# Reading a Binder Interface One Change at a Time

Target (cupin domain-containing protein, Desulfovibrionaceae): MAGQQDQSPHYAIAGRQSIVETPDVRVTLMTLAPGEATPWHSHSAITDTAFRLDGEVEVQAREPEEAIRLLPGEPCRMEPGRAHRVVNAGQTHCRFLLVQGVGPYDFLKV

Starting binder (an 88-residue minibinder): SKEQRKEIAKLLEKLLSYLEKKDAKNAEKAVEEVIDKIEEFIEDDPEVFSPIKIVLTVILQNPEYLKEGKIDFDQFVIIIKHLIKKVQ

The target may be one domain of a longer protein. The site was mostly a sheet surface of target strands, rich in V, I, L and F side chains: I19, V20, V25, V27, F51, L53, L97, V99 and V102. Polar and charged residues, such as T22, D24 and R77, lay among them, and a loop added G73 and P75.

The binder met this surface with helices 3 and 4 and the loop after helix 3. In the starting model, P51 and V55 sat against target I19, V58 against F51 and L97, and I79 against V25 and V27. Q75 reached V25, V99 and V102, while H82 met V20 and T22. Q61 and N62 hydrogen-bonded to the target's backbone.

Structures and binding outcomes alike are computed estimates, and only experiments could confirm them. Each variant was compared with the baseline, meaning the best design so far. Try to guess each outcome from the changes alone.

## 1. I79F with L83Y

I79F and L83Y together left the binder a much weaker predicted binder, so the baseline stayed as it was. Both positions are on helix 4. I79 had rested against target V25 and V27, while L83 made only slight contact with I19 and V20. The model could not place the variant reliably on the target, so the new contacts cannot be read. Perhaps the larger aromatic rings did not fit, but the pair was not separated.

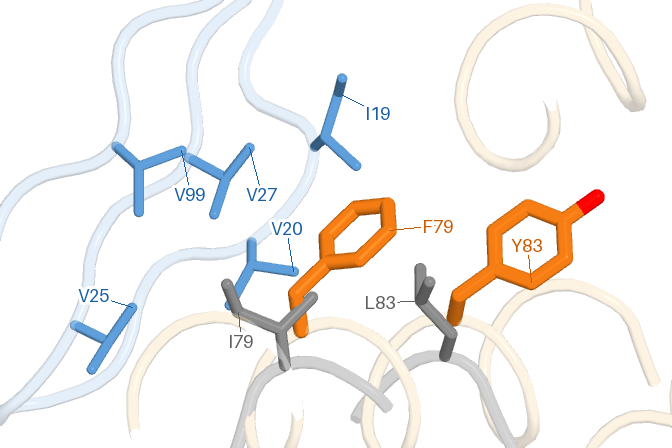
Close-up of I79F and L83Y near target residues I19, V20, V25, V27 and V99, with the old side chains gray, the new ones orange and the target blue. Only one of the repeated predictions is pictured each time, with dashes for its possible hydrogen bonds; the text goes by what most predictions agree on, which may be fewer bonds.

## 2. I54N

What I54N produced, where the target is concerned, was weaker predicted binding, and the baseline was kept. I54, on helix 3, lightly touched L29, L53, R95 and L97 of the target, and N54 touched the same four. V55 gained contact with L97, and T57 with L53. The likely cost was polarity: N put an amide beside leucines where I had offered a greasy side chain.

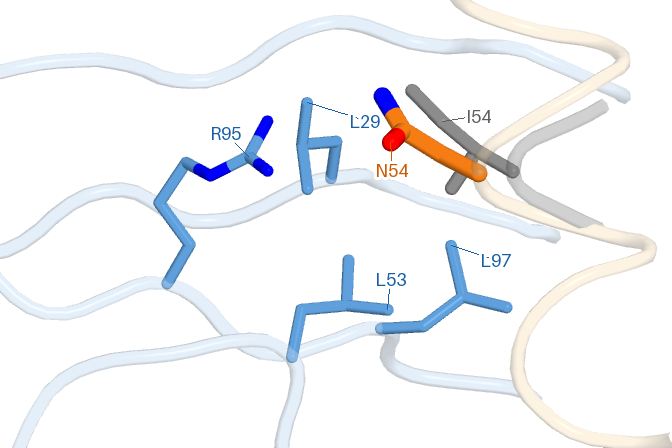
Close-up of I54N near target residues L29, L53, R95 and L97.

## 3. Y65W with I78E

The binder with Y65W and I78E was a weaker predicted hit than the baseline, which did not change. In the loop, Y65 had lain against target E74 and P75; W65 moved to F51 and V99. On helix 4, E78 kept the contact with V25 and added a hydrogen bond to T22, but it sat near D24. Binder D72 also gained a salt bridge with R77, while Q61 lost its bond to the backbone of G73 and Q75 its contact with V99. Repulsion between E78 and D24 may have contributed, though the pair hides each change's share.

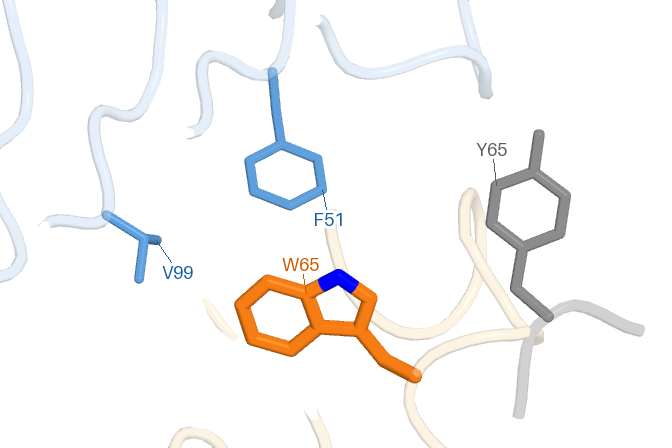
Close-up of Y65W near target residues F51 and V99, with the old binder laid onto the new pose.

## 4. Q61N with I79N

Scored together, Q61N and I79N gave a predicted verdict of a large loss, and the baseline stood. Q61, on helix 3, had hydrogen-bonded to the backbone of target R52 and G73. I79 had filled a greasy patch at V25 and V27. No reliable placement came out for the variant. A polar N facing two valines is a plausible part of the problem, but Q61N changed at the same time.

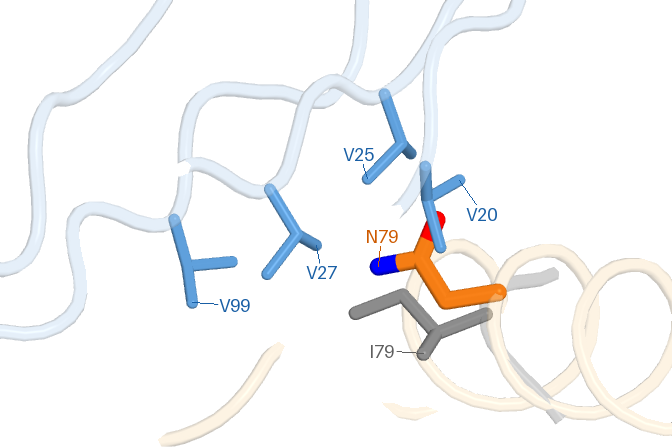
Close-up of I79N near target residues V20, V25, V27 and V99, with the variant laid onto the earlier design's pose.

## 5. P51L with Q75N

P51L and Q75N left a much weaker predicted binder, and neither was carried forward. L51, on helix 3, still rested against target I19, as P51 had. On helix 4, Q75 had covered V25, V99 and V102, whereas N75 only grazed V25 and V102. N62 picked up F51, but Q61 lost its bond to the backbone of G73. The shorter reach of N than Q may explain the thinner contact at position 75, though not necessarily the whole loss.

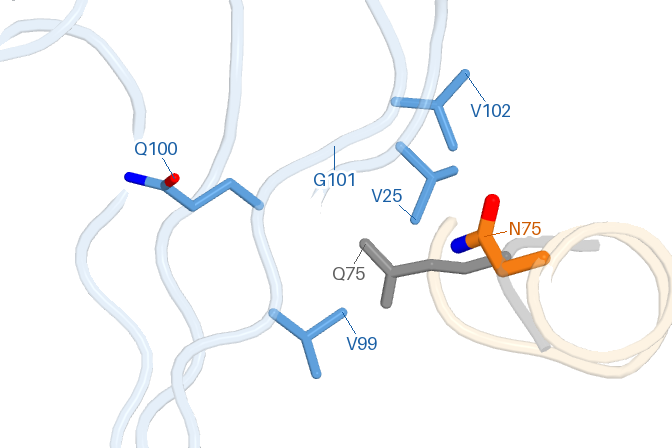
Close-up of Q75N near target residues V25, V99, Q100, G101 and V102.

## 6. V58L with N62L

What V58L and N62L produced at the target was much weaker predicted binding, so the baseline remained. V58, on helix 3, had sat against target F51 and L97. N62, in the loop, had both touched G73 and bonded to its backbone. The variant could not be placed with confidence. L cannot make the side-chain hydrogen bond that N62 made, which may have mattered, but the larger side chain at 58 is an equally open suspect.

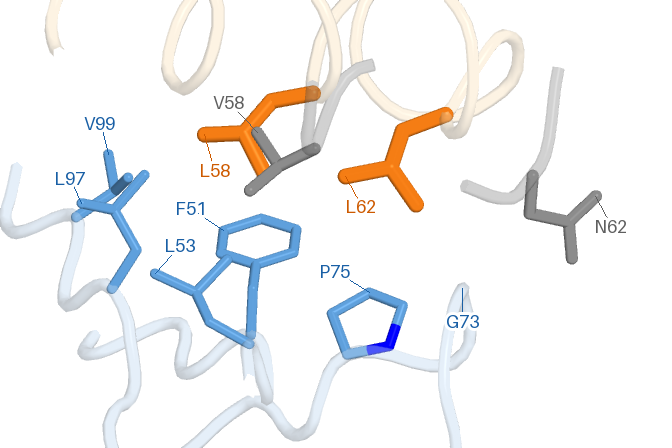
Close-up of V58L and N62L near target residues F51, L53, G73, P75, L97 and V99.

## 7. N62F

The binder with N62F was a weaker predicted hit than the baseline, which was retained. F62 spread over target F51, P72, G73 and P75, and Y65 gained a hydrogen bond to R77. In exchange, the bonds from N62 and Q61 to the backbone of G73 disappeared. More contact did not mean better predicted binding here; lost polar pairing is a reasonable inference.

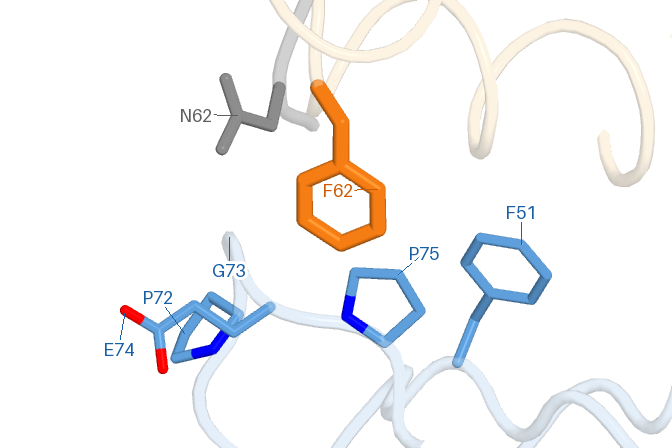
Close-up of N62F near target residues F51, P72, G73, E74 and P75.

## 8. Q61T

Q61T was scored alone, and the predicted verdict was neutral: about equal to the baseline, which was left unchanged. Q61's bonds to the backbone of R52 and G73 were gone, and T61 only brushed G73. N62 gained contact with F51, which may have offset the loss. The hydrogen bonds of Q61 therefore looked dispensable, at least with T in its place.

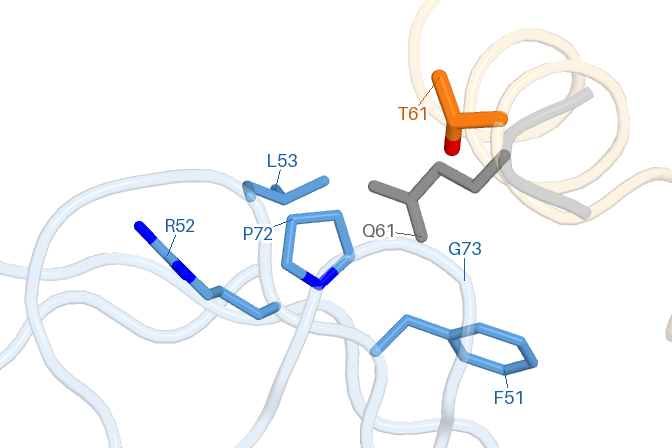
Close-up of Q61T near target residues F51, R52, L53, P72 and G73.

## 9. V58I with Q75R

V58I and Q75R left the binder a weaker predicted binder, and the baseline held. I58 kept target F51 and L97 and added L53. R75 kept V99 and gained a hydrogen bond to T49, but lost V25 and V102 and came close to R77. Q61 also lost its bond to the backbone of G73. Two positive charges near each other probably did not help, though V58I came along too.

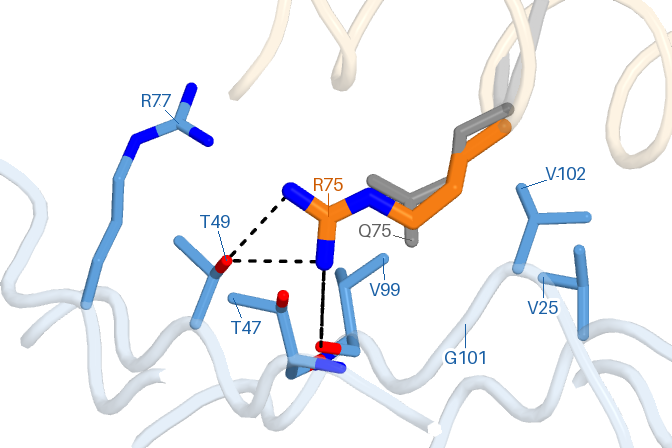
Close-up of Q75R near target residues V25, T47, T49, R77, V99, G101 and V102.

## 10. I78T

What I78T produced at the target was weaker predicted binding, with no change to the baseline. I78, on helix 4, had covered V25. T78 held no lasting contact with the target, and Q75 let go of V99. With no other change present, the result points to position 78 itself: T is smaller and more polar than I, and probably left V25 less well covered.

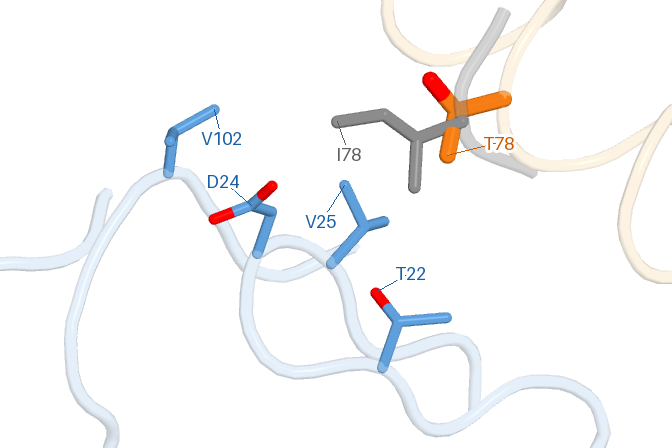
Close-up of I78T near target residues T22, D24, V25 and V102.

## 11. P51Y with I79L

The binder with P51Y and I79L was a far weaker predicted hit than the baseline, which stayed in place. P51 had met target I19, and I79 had met V25 and V27. Again the model gave no trustworthy placement. L is as greasy as I but shaped differently, so fit may matter at 79; the bulky Y51 could equally be responsible.

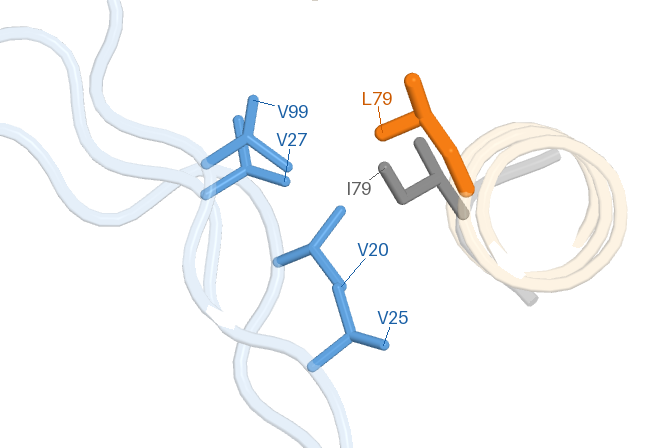
Close-up of I79L near target residues V20, V25, V27 and V99, with the variant laid onto the earlier design's pose.

## 12. S17K with K70D

Scored together, S17K and K70D gave a predicted verdict of a gain, and this variant became the new baseline. Position 17, on helix 1, touched no target residue before or after. K70, in the loop before helix 4, had lightly touched target R77, and D70 did not. Nearby, D72 formed a salt bridge with R77, I71 reached V102 and N62 met F51. Contacts from Q61 to G73, Y65 to P75 and Q75 to V99 were lost. Removing a positive charge near R77 may have helped, but S17K was never tested apart from it.

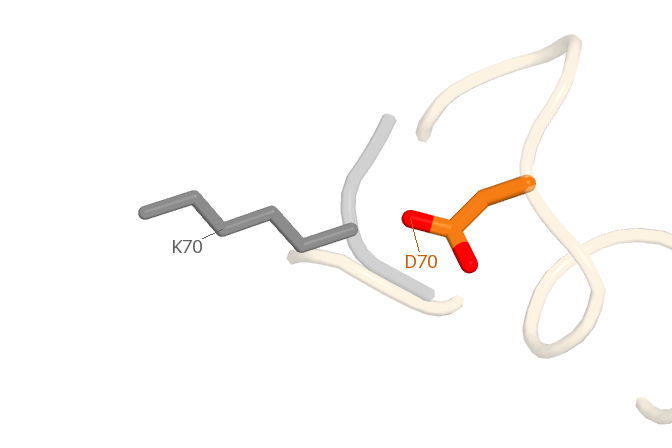
Close-up of K70D, with the old binder laid onto the new pose; no target residue is close enough to be drawn.

## 13. Q4Y

Q4Y, added to that baseline, left a stronger predicted binder and was carried forward as the next baseline. Position 4 is on helix 1, and neither Q nor Y touched the target. L83 lost its contact with V20, and K86 its hydrogen bond to the backbone of I19. The contacts do not explain the gain.

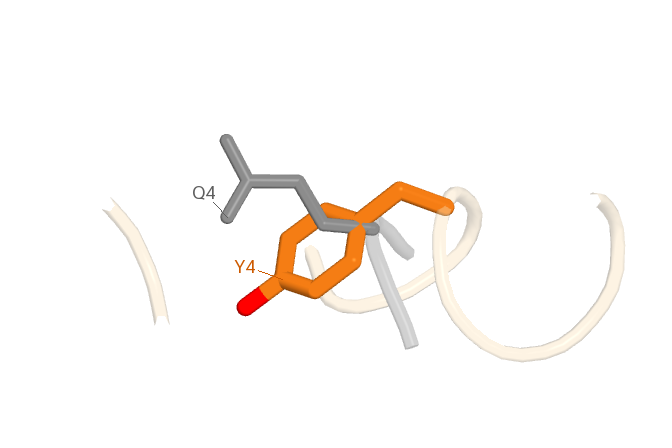
Close-up of Q4Y; no target residue is close enough to be drawn.

## 14. T57I

What T57I produced, as far as the target goes, was weaker predicted binding, and the baseline was kept. Position 57, on helix 3, had no lasting target contact with either residue. N62 gained G73 and P75, and K86 bonded to the backbone of I19. Helix 4 lost ground, however: Q75 left V25 and I78 left T22. Those losses may be the cost, but how a change at 57 caused them is unclear.

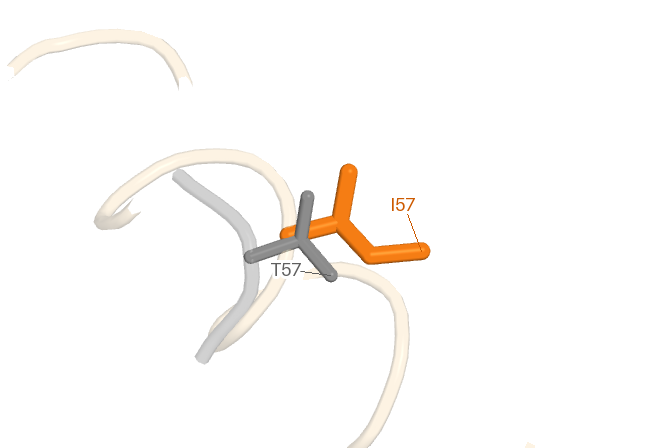
Close-up of T57I; no target residue is close enough to be drawn.

## 15. Y18A with I59V

The binder with Y18A and I59V was a weaker predicted hit than the baseline, which was unchanged. Y18, on helix 1, and I59, on helix 3, did not touch the target, nor did their replacements. K86 even gained a bond to the backbone of I19. Both changes removed bulk, which may have loosened the binder's own packing, but the contacts cannot show this.

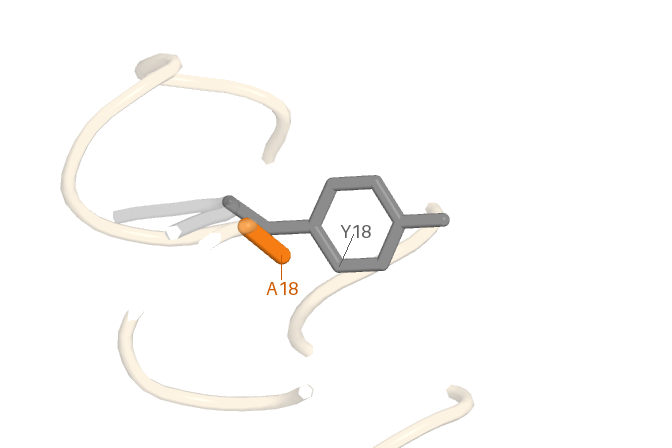
Close-up of Y18A; no target residue is close enough to be drawn.

## 16. Q61V with E68V

Q61V and E68V were scored together, and the predicted verdict was a large loss; the baseline stood. In this baseline, Q61 no longer held a lasting target contact, and V61 only grazed G73. Position 68, in the loop, touched nothing before or after. The contacts do not account for so large a drop, and the two changes were not separated.

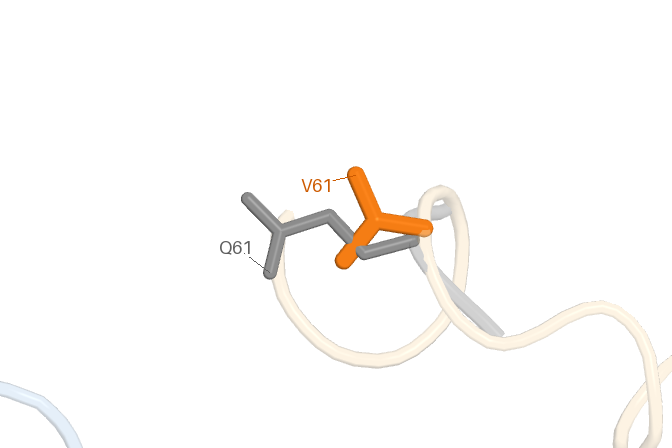
Close-up of Q61V; no target residue is close enough to be drawn.

## The final design

The overall best design carried S17K, K70D and Q4Y, and was predicted to bind far better than the start.

Final binder: SKEYRKEIAKLLEKLLKYLEKKDAKNAEKAVEEVIDKIEEFIEDDPEVFSPIKIVLTVILQNPEYLKEGDIDFDQFVIIIKHLIKKVQ

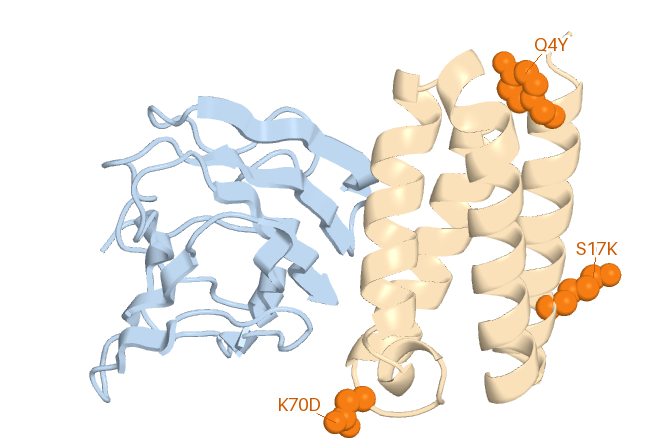
The whole final complex, with the target pale blue, the binder pale orange and the side chains that differ from the start as orange spheres.

## What this target wants from a binder

The predictions favor a greasy face on helices 3 and 4. In the final model, P51, I54, V55 and V58 covered target I19, F51, L53 and L97, while I71, I78 and I79 covered V25, V27 and V102. The clearest support comes from the single changes I54N and I78T, which both lost by adding polarity. At I79, changes to F, N and L all went with large losses, but always beside a second change, so keeping I is the cautious choice.

Position 75 seems to want a side chain that is long and uncharged, like Q: N reached less, and R came near target R77. Both were tested in pairs. N62 is worth keeping, since F lost on its own despite touching more of the target. Position 61 tolerated T, but the paired variants with N or V fell sharply.

Near R77, the predictions favor negative charge over positive. D72's salt bridge was present in the final design, though it also appeared in the weaker variant with Y65W and I78E, so it is not enough alone. Near D24, a negative side chain is best avoided.

Finally, residues far from the target still matter. Q4Y gained, while T57I lost, without either residue touching the target. Such positions deserve testing, even when the contacts cannot say why they count.